A helical minibinder against a DUF3455 domain-containing protein

The target was a DUF3455 domain-containing protein from Betaproteobacteria, possibly one domain of a longer chain: MYKLSSCLGAVALVACASQPAGIAVPANLVPAGEHVVERLAARGVQIYECRNKVGGTGTEWVFVAPEADLLDTQGAPAGRHYAGPHWEAADGSRIIGTVKSRADAPLAGAIPWLLLSTRSVGGPGRLAKITSVQRVNTAGGAVPAASCDAASLGRTERVPYTADYILLAP

The starting design was a minibinder of 76 residues: SVNEAFGKEIKAYLRKNPELLKILKLNRFYSALYRAEVLAKNPEFRKIFEKYYGKEKFEEQRKKGQLISPSLLDDL

Predicted starting complex, target first:
Amino acid sequence: MYKLSSCLGAVALVACASQPAGIAVPANLVPAGEHVVERLAARGVQIYECRNKVGGTGTEWVFVAPEADLLDTQGAPAGRHYAGPHWEAADGSRIIGTVKSRADAPLAGAIPWLLLSTRSVGGPGRLAKITSVQRVNTAGGAVPAASCDAASLGRTERVPYTADYILLAP
Amino acid sequence: SVNEAFGKEIKAYLRKNPELLKILKLNRFYSALYRAEVLAKNPEFRKIFEKYYGKEKFEEQRKKGQLISPSLLDDL
């Protein structure tokens, strides 16, 4: 009896050992029918501007755009991330994203994790086949702590952030 | 004020248009230009906006990605 239990336990241990180490991505951020192609680290900023409200009274920080370097798993330059949002590789391939779902980041003060659908808007190359991007492992980038009031109108804040961008294709 | 009157009318419109509201809320904190393009493609939104602010202001705010304040969505 206990040898059969040991065999079942060994099967469970083998199954657990076969699970890849990595980022636990919430299910609502996983696109159906797509597989991971590449993981890029991002280092950069979330850019905010203090603006008058439209349809309300007073002022607010408004998220404008990211500006980030993209790095491969070896830490080598892999591209840029900027307004659109766009991801662009050195070979000129470029994608633009639209947010499809979000989850709270585990780390306090971090911007949310996202699933974006993407389409190619550049030429052929590294990014051209990508149809989804997950933003995960976020740190920083949240709305500035500094006051946004009438004296601050037009002021920009460049708030540091890091993230992992997981690129997926059918 | 003009801003408050616009805000009230847009909130009422968005409460009646849950698919549009969902898209705007998902993009509350990331895709300001996308939010503006979604709104700009909506003829009734354009009509309401232009009633309060005019066509020149519409184009100015569309370029900035801010046809409505993002915080307006927090009330909905």
């Amino acid at each position: 009896m206990y040898k059969l239990s040991s065999c079942l336990g060994a099967v469970a241990l083998v199954a657990c050992a076969s699970q890849p180490a990595g980022i636990a991505v919430p299910a609502n951020l996983v696109p159906a029918g797509e597989h991971v192609v590449e993981r890029l680290a991002a280092r950069g900023v979330q850019i905010y501007e203090c603006r008058n409200k439209v349809g309300g009274t007073g002022t607010e920080w408004v998220f404008v755009a990211p500006e980030a370097d993209l790095l491969d798993t070896q830490g080598a330059p892999a591209g840029r991330h900027y307004a659109g949002p766009h991801w662009e590789a050195a070979d000129g391939s470029r994608i633009i994203g639209t947010v499809k779902s979000r989850a709270d980041a585990p780390l306090a003060g971090a911007i949310p994790w996202l699933l974006l659908s993407t389409r190619s808007v550049g030429g052929p190359g590294r990014l051209a086949k990508i149809t989804s991007v997950q933003r995960v492992n976020t740190a920083g980038g949240a709305v500035p702590a500094a006051s946004c009031d009438a004296a601050s109108l037009g002021r920009t804040e460049r708030v540091p952030y890091t993230a992992d961008y997981i690129l997926l294709a059918p | 004020s003009v801003n408050e009157a616009f805000g009230k009318e847009i909130k009422a419109y968005l409460r009646k248009n849950p698919e549009l509201l969902k898209i705007l809320k998902l993009n509350r904190f990331y895709s300001a230009l996308y939010r503006a393009e979604v709104l700009a493609k909506n003829p009734e939104f354009r009509k309401i906006f232009e009633k309060y602010y005019g066509k020149e202001k519409f184009e100015e705010q569309r370029k900035k990605g801010q046809l409505i304040s993002p915080s307006l969505l927090d009330d909905l």

The site on the target had two parts. One was the loop from K53 to T57, flanked by strand residues R51, E60 and V62. The other was a stretch of strands bearing F63, H81, G97 to R102, L114 and L116, beside a loop containing G84 and P85. All structures and binding effects described here were computed, and none was measured. Each step mutated the binder and was compared with the current lead, initially the starting design.

The first step was L26V+S69M. L26, in the second helix, lay against target K100, while the loop residue S69 touched target K53 and hydrogen-bonded to target E60 and the V54 backbone. The pair was predicted to destabilize the complex severely, and no reliable binding mode emerged. Methionine is bulkier than serine and lacks its hydroxyl, so it may have disrupted those bonds, but this step could not apportion the blame.

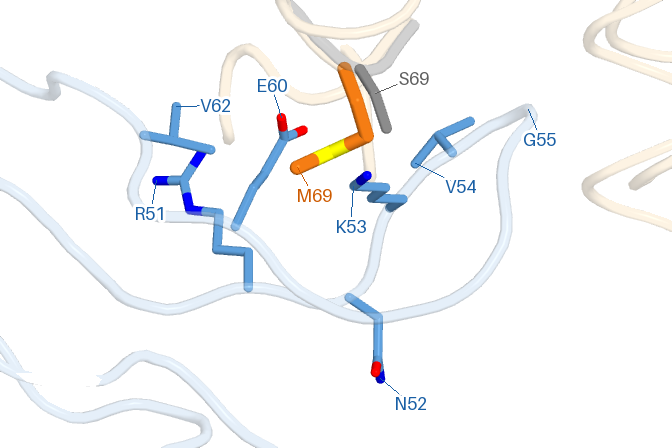
S69M laid onto the earlier design's pose near target K53, V54 and E60, with the old side chain gray, the new one orange and target residues blue. Throughout, dashed lines are the polar contacts of just the one model drawn; only those that persist from model to model count as bonds in the text.

Next came R62V+S71E. Binder R62, in the fifth helix, had no lasting target contact, whereas S71, in the sixth, bonded to target E60 through both backbone and side chain. Again the prediction was strong destabilization, with the binder's placement left uncertain. Putting one carboxylate beside another is a plausible cause, although R62V may have contributed.

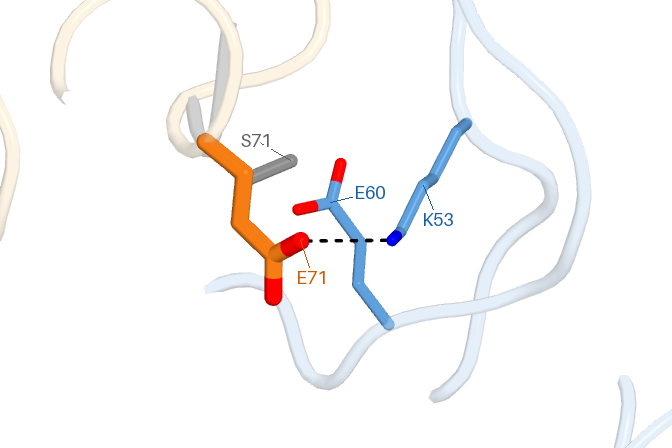
S71E beside target K53 and E60.

F29E replaced a loop phenylalanine that only grazed target F63 and R102. This mutation was predicted to stabilize the complex and became the current lead. The glutamate still brushed F63, and binder N27 gained a hydrogen bond to the backbone of target V99. The ring had apparently offered little, and a charged group may have suited a partly exposed position near an arginine.

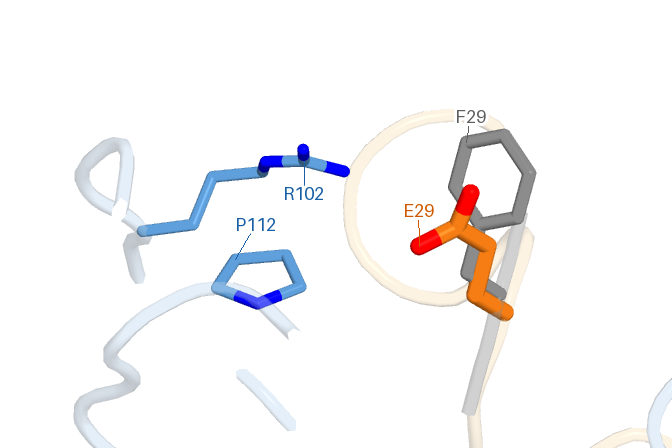
F29E with target R102 and P112.

In the fourth helix, F49R changed a residue in faint contact with target V54. Predicted stability stayed about level, and the lead was retained. Arginine touched V54 just as lightly, suggesting a peripheral position. New contacts elsewhere, including a bond from binder S31 to the backbone of target G97, brought no net benefit.

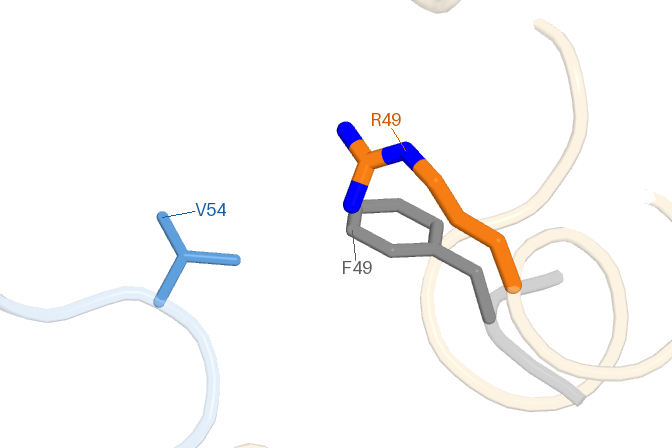
F49R near target V54.

N3E altered the first helix, where the asparagine skimmed target K53, G55 and G56. The complex was predicted to be neither stabilized nor destabilized, so the mutation was not kept. The glutamate settled against G56, while binder E4 exchanged its hydrogen bond to target T57 for simple packing. These changes may have offset each other.

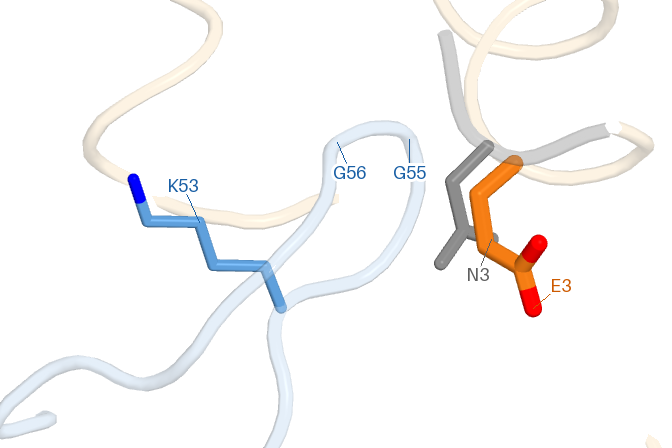
N3E beside target K53, G55 and G56.

Y53M removed a fourth-helix tyrosine that rested on target V54. Stabilization was predicted, and the variant became the current lead. Methionine made no persistent target contact, and binder K64 and Q66 lost interactions with target R51. However, binder N3 now hydrogen-bonded to the backbone of target K53 and G55. A slimmer, flexible side chain may have let the first helix sit better against this loop.

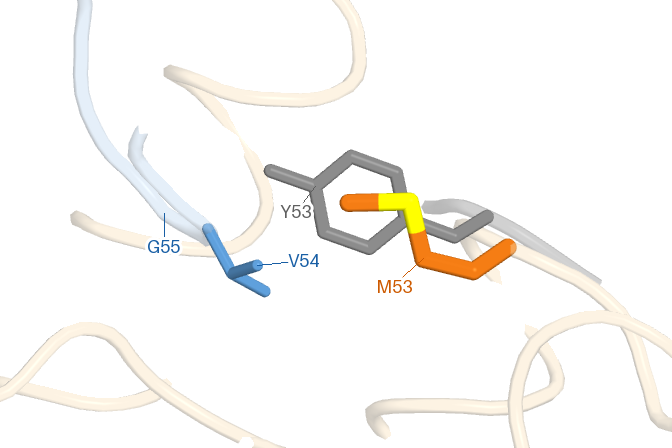
Y53M with target V54 and G55.

N42S shortened a loop residue that stood clear of the target. It was predicted to destabilize the complex and was dropped. Serine made no contact either, but binder E29 lost its packing on target F63, and binder Y30 lost a hydrogen bond to target Y165. The effect was presumably indirect, perhaps through the shape of the binder's loop.

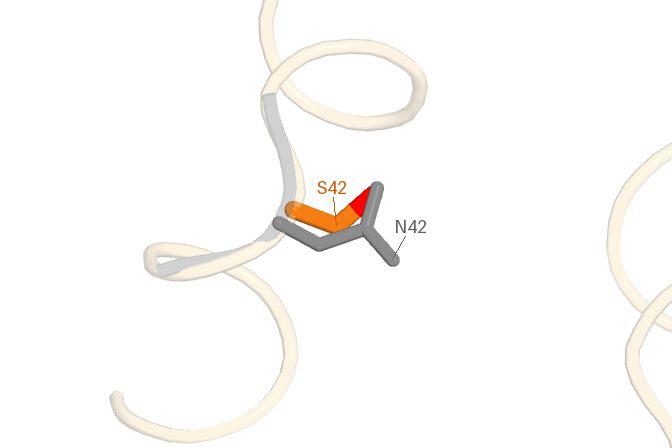
N42S, with no target residue close enough to be drawn.

N27Q lengthened a second-helix residue that lay on target V99 and bonded to its backbone. The predicted stability of the complex was essentially unchanged, and the lead stood. Glutamine preserved both interactions, so either amide seemed able to serve. Nearby, binder E29 traded its contact with target F63 for a salt bridge to target R102.

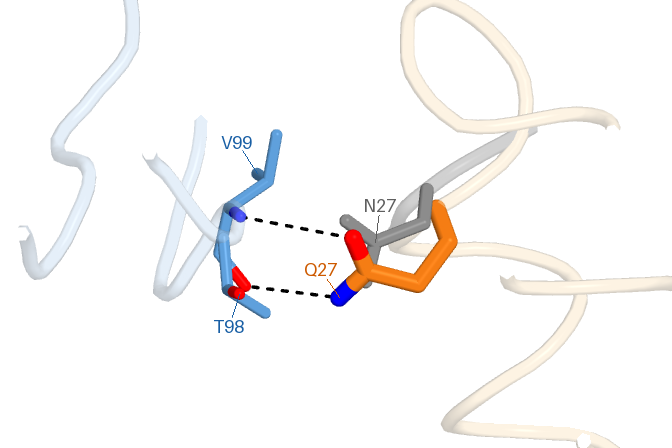
N27Q beside target T98 and V99.

The following step, L33E+R35Q, changed two third-helix residues, neither in regular contact with the target. Together they were predicted to stabilize the complex, and both joined the current lead. E33 just reached target G84 and Q35 remained apart, but binder L26 gained packing on target V99 and R102, as did binder Y30 on target H81. A more polar, more negative helix surface may have helped these neighbours settle, though neither mutation could be credited alone.

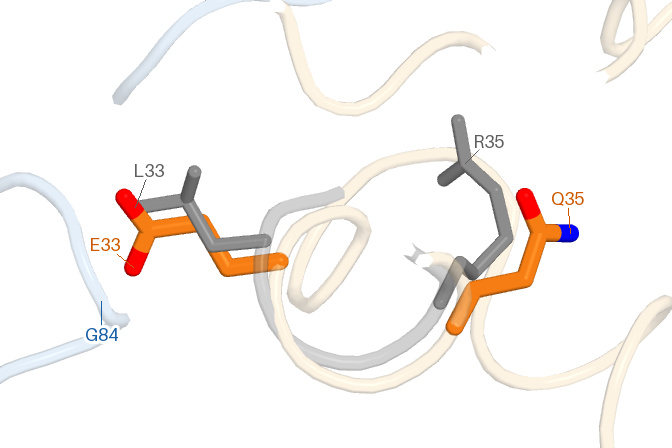
L33E+R35Q with target G84.

N3H was then tried. By now the asparagine hydrogen-bonded to the backbone of target K53, G55 and G56 and lay against V54 and G55. Histidine was predicted to destabilize the complex and was not adopted. Of those bonds it kept only the one to G55, and binder E4 lost its bond to target T57. The ring probably fitted the loop less well than a small amide. The earlier, neutral glutamate substitution had been made before this network formed.

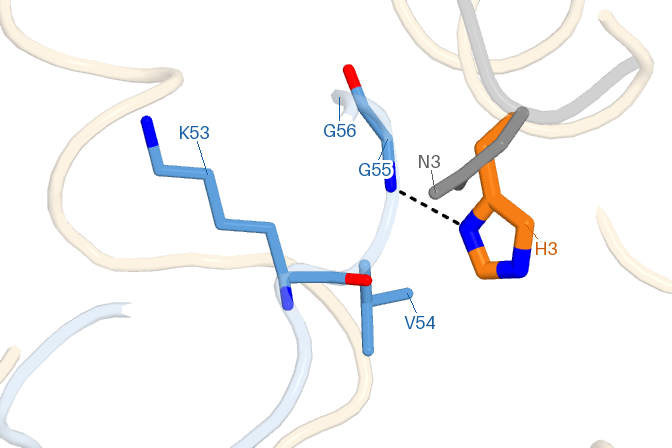
N3H against the target loop from K53 to G56.

Y34Q exchanged a third-helix tyrosine that leaned on target T98. The model predicted a less stable complex, and the tyrosine stayed. Glutamine did form hydrogen bonds to T98 and the backbone of target G84 and G97, but binder N27 lost its hold on target V99. The new polar contacts apparently failed to make up for that loss and the missing aromatic surface.

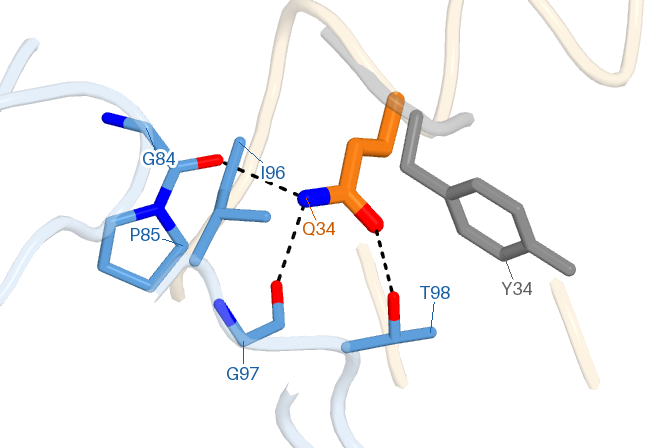
Y34Q near target G84, G97 and T98.

L26V was next made on its own, at a point when the leucine spanned target V99, K100, S101 and R102. Destabilization was predicted, leaving the lead as it was. Valine reached only V99 and K100, and was probably too short to cover the strand. This suggested that it had shared in the first step's loss, though on a different background.

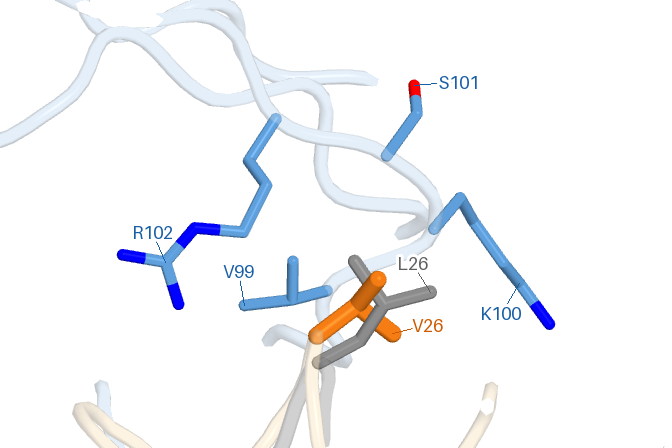
L26V along target V99 to R102.

S31F+Q66A changed two loop residues. S31 lightly touched target G84, P85 and G97 to V99, while binder Q66 lay against target R51 and V54 and bonded to the N52 backbone. The combination was predicted to destabilize the complex and was set aside. Phenylalanine found no stable contact, and alanine merely brushed V54. Binder L26 and N27 also lost packing, although E29 gained a salt bridge to target R135. Either added bulk at 31 or lost reach at 66 could have been responsible.

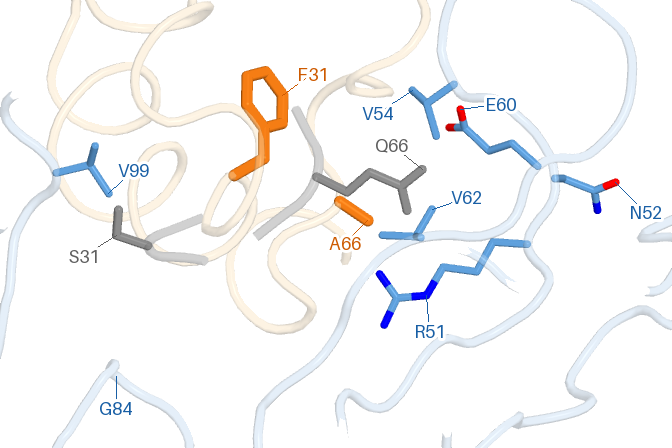
S31F+Q66A with target R51, N52, V54, G84 and V99.

Y34N returned to the tyrosine packed against target T98. This time the predicted destabilization was large, and the mutation was discarded. Asparagine only skimmed target G84, P85, G97 and T98, without the hydrogen bonds glutamine had made. The order of tyrosine, glutamine and asparagine suggested that this position needed enough size to reach and cover the target surface.

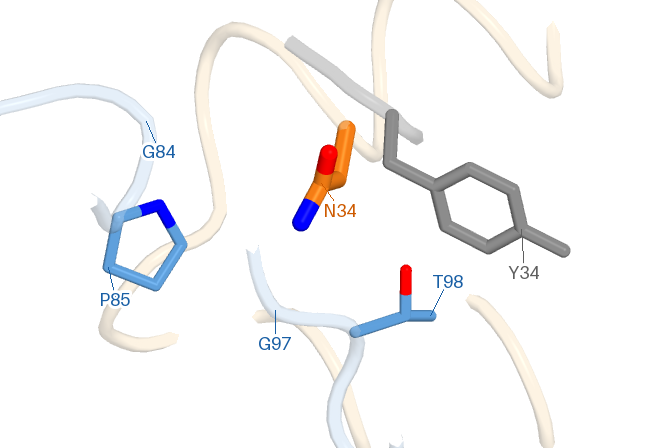
Y34N with target G84, P85, G97 and T98.

In G7A+Y30F, the first-helix glycine had been in slight contact with target G55. The loop tyrosine had nestled among target F63, P66, H81, P85, V99, L114 and L116, hydrogen-bonding to H81 and Y165. These mutations were predicted to destabilize the complex greatly and were not carried forward. Phenylalanine kept most of the packing but lost F63 and both hydrogen bonds. Alanine still grazed G55, while binder N3 lost its bonds to target K53 and G55. The missing hydroxyl, crowding by the new methyl group, or both could explain the result.

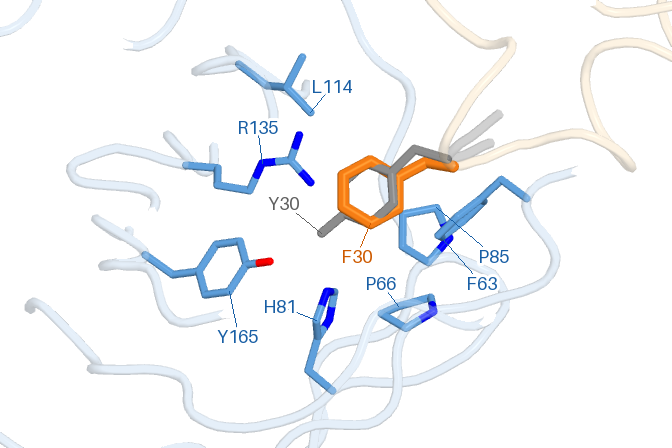
Y30F among target F63, H81, P85, L114 and Y165.

The best design overall carried F29E+L33E+R35Q+Y53M. It was predicted to form a much more stable complex than the starting design, with a confidently modelled interface. Its sequence was: SVNEAFGKEIKAYLRKNPELLKILKLNREYSAEYQAEVLAKNPEFRKIFEKYMGKEKFEEQRKKGQLISPSLLDDL

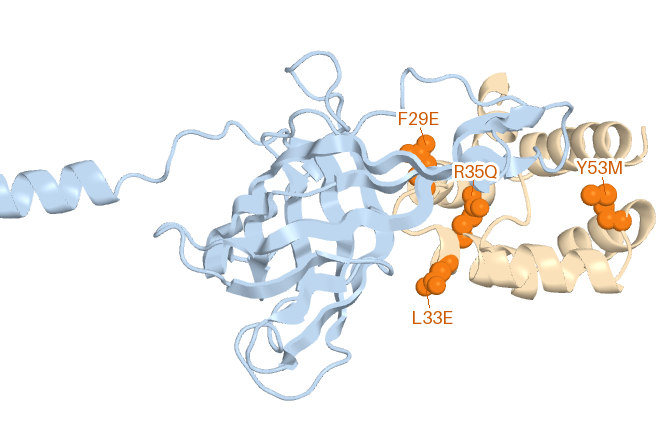
The final complex, with the target pale blue, the binder pale orange and the side chains changed from the start as orange spheres.

The predictions favored a binder that held both parts of the site. On the target's strands, this meant a tyrosine at binder position 30, with its ring in the largely hydrophobic pocket and its hydroxyl available to target H81 and Y165. Around it belonged a leucine-length side chain at 26, an amide at 27 for the target V99 backbone, and a large side chain at 34, where tyrosine did best. At the target loop, the favored design used a small amide at binder position 3, glycine at 7, glutamine at 66, and serines at 69 and 71 to bond with target E60. The evidence for positions 7, 30, 66, 69 and 71 came from paired mutations and was less certain.

The predicted gains all came at the margins of the interface, from glutamate at 29, methionine at 53, and glutamate at 33 together with glutamine at 35. The predictions argued against shortening binder residues 26 or 34, putting histidine at 3 or serine at 42, and probably against placing an acid beside target E60. New hydrogen bonds or salt bridges were not enough to improve predicted binding when established packing was lost.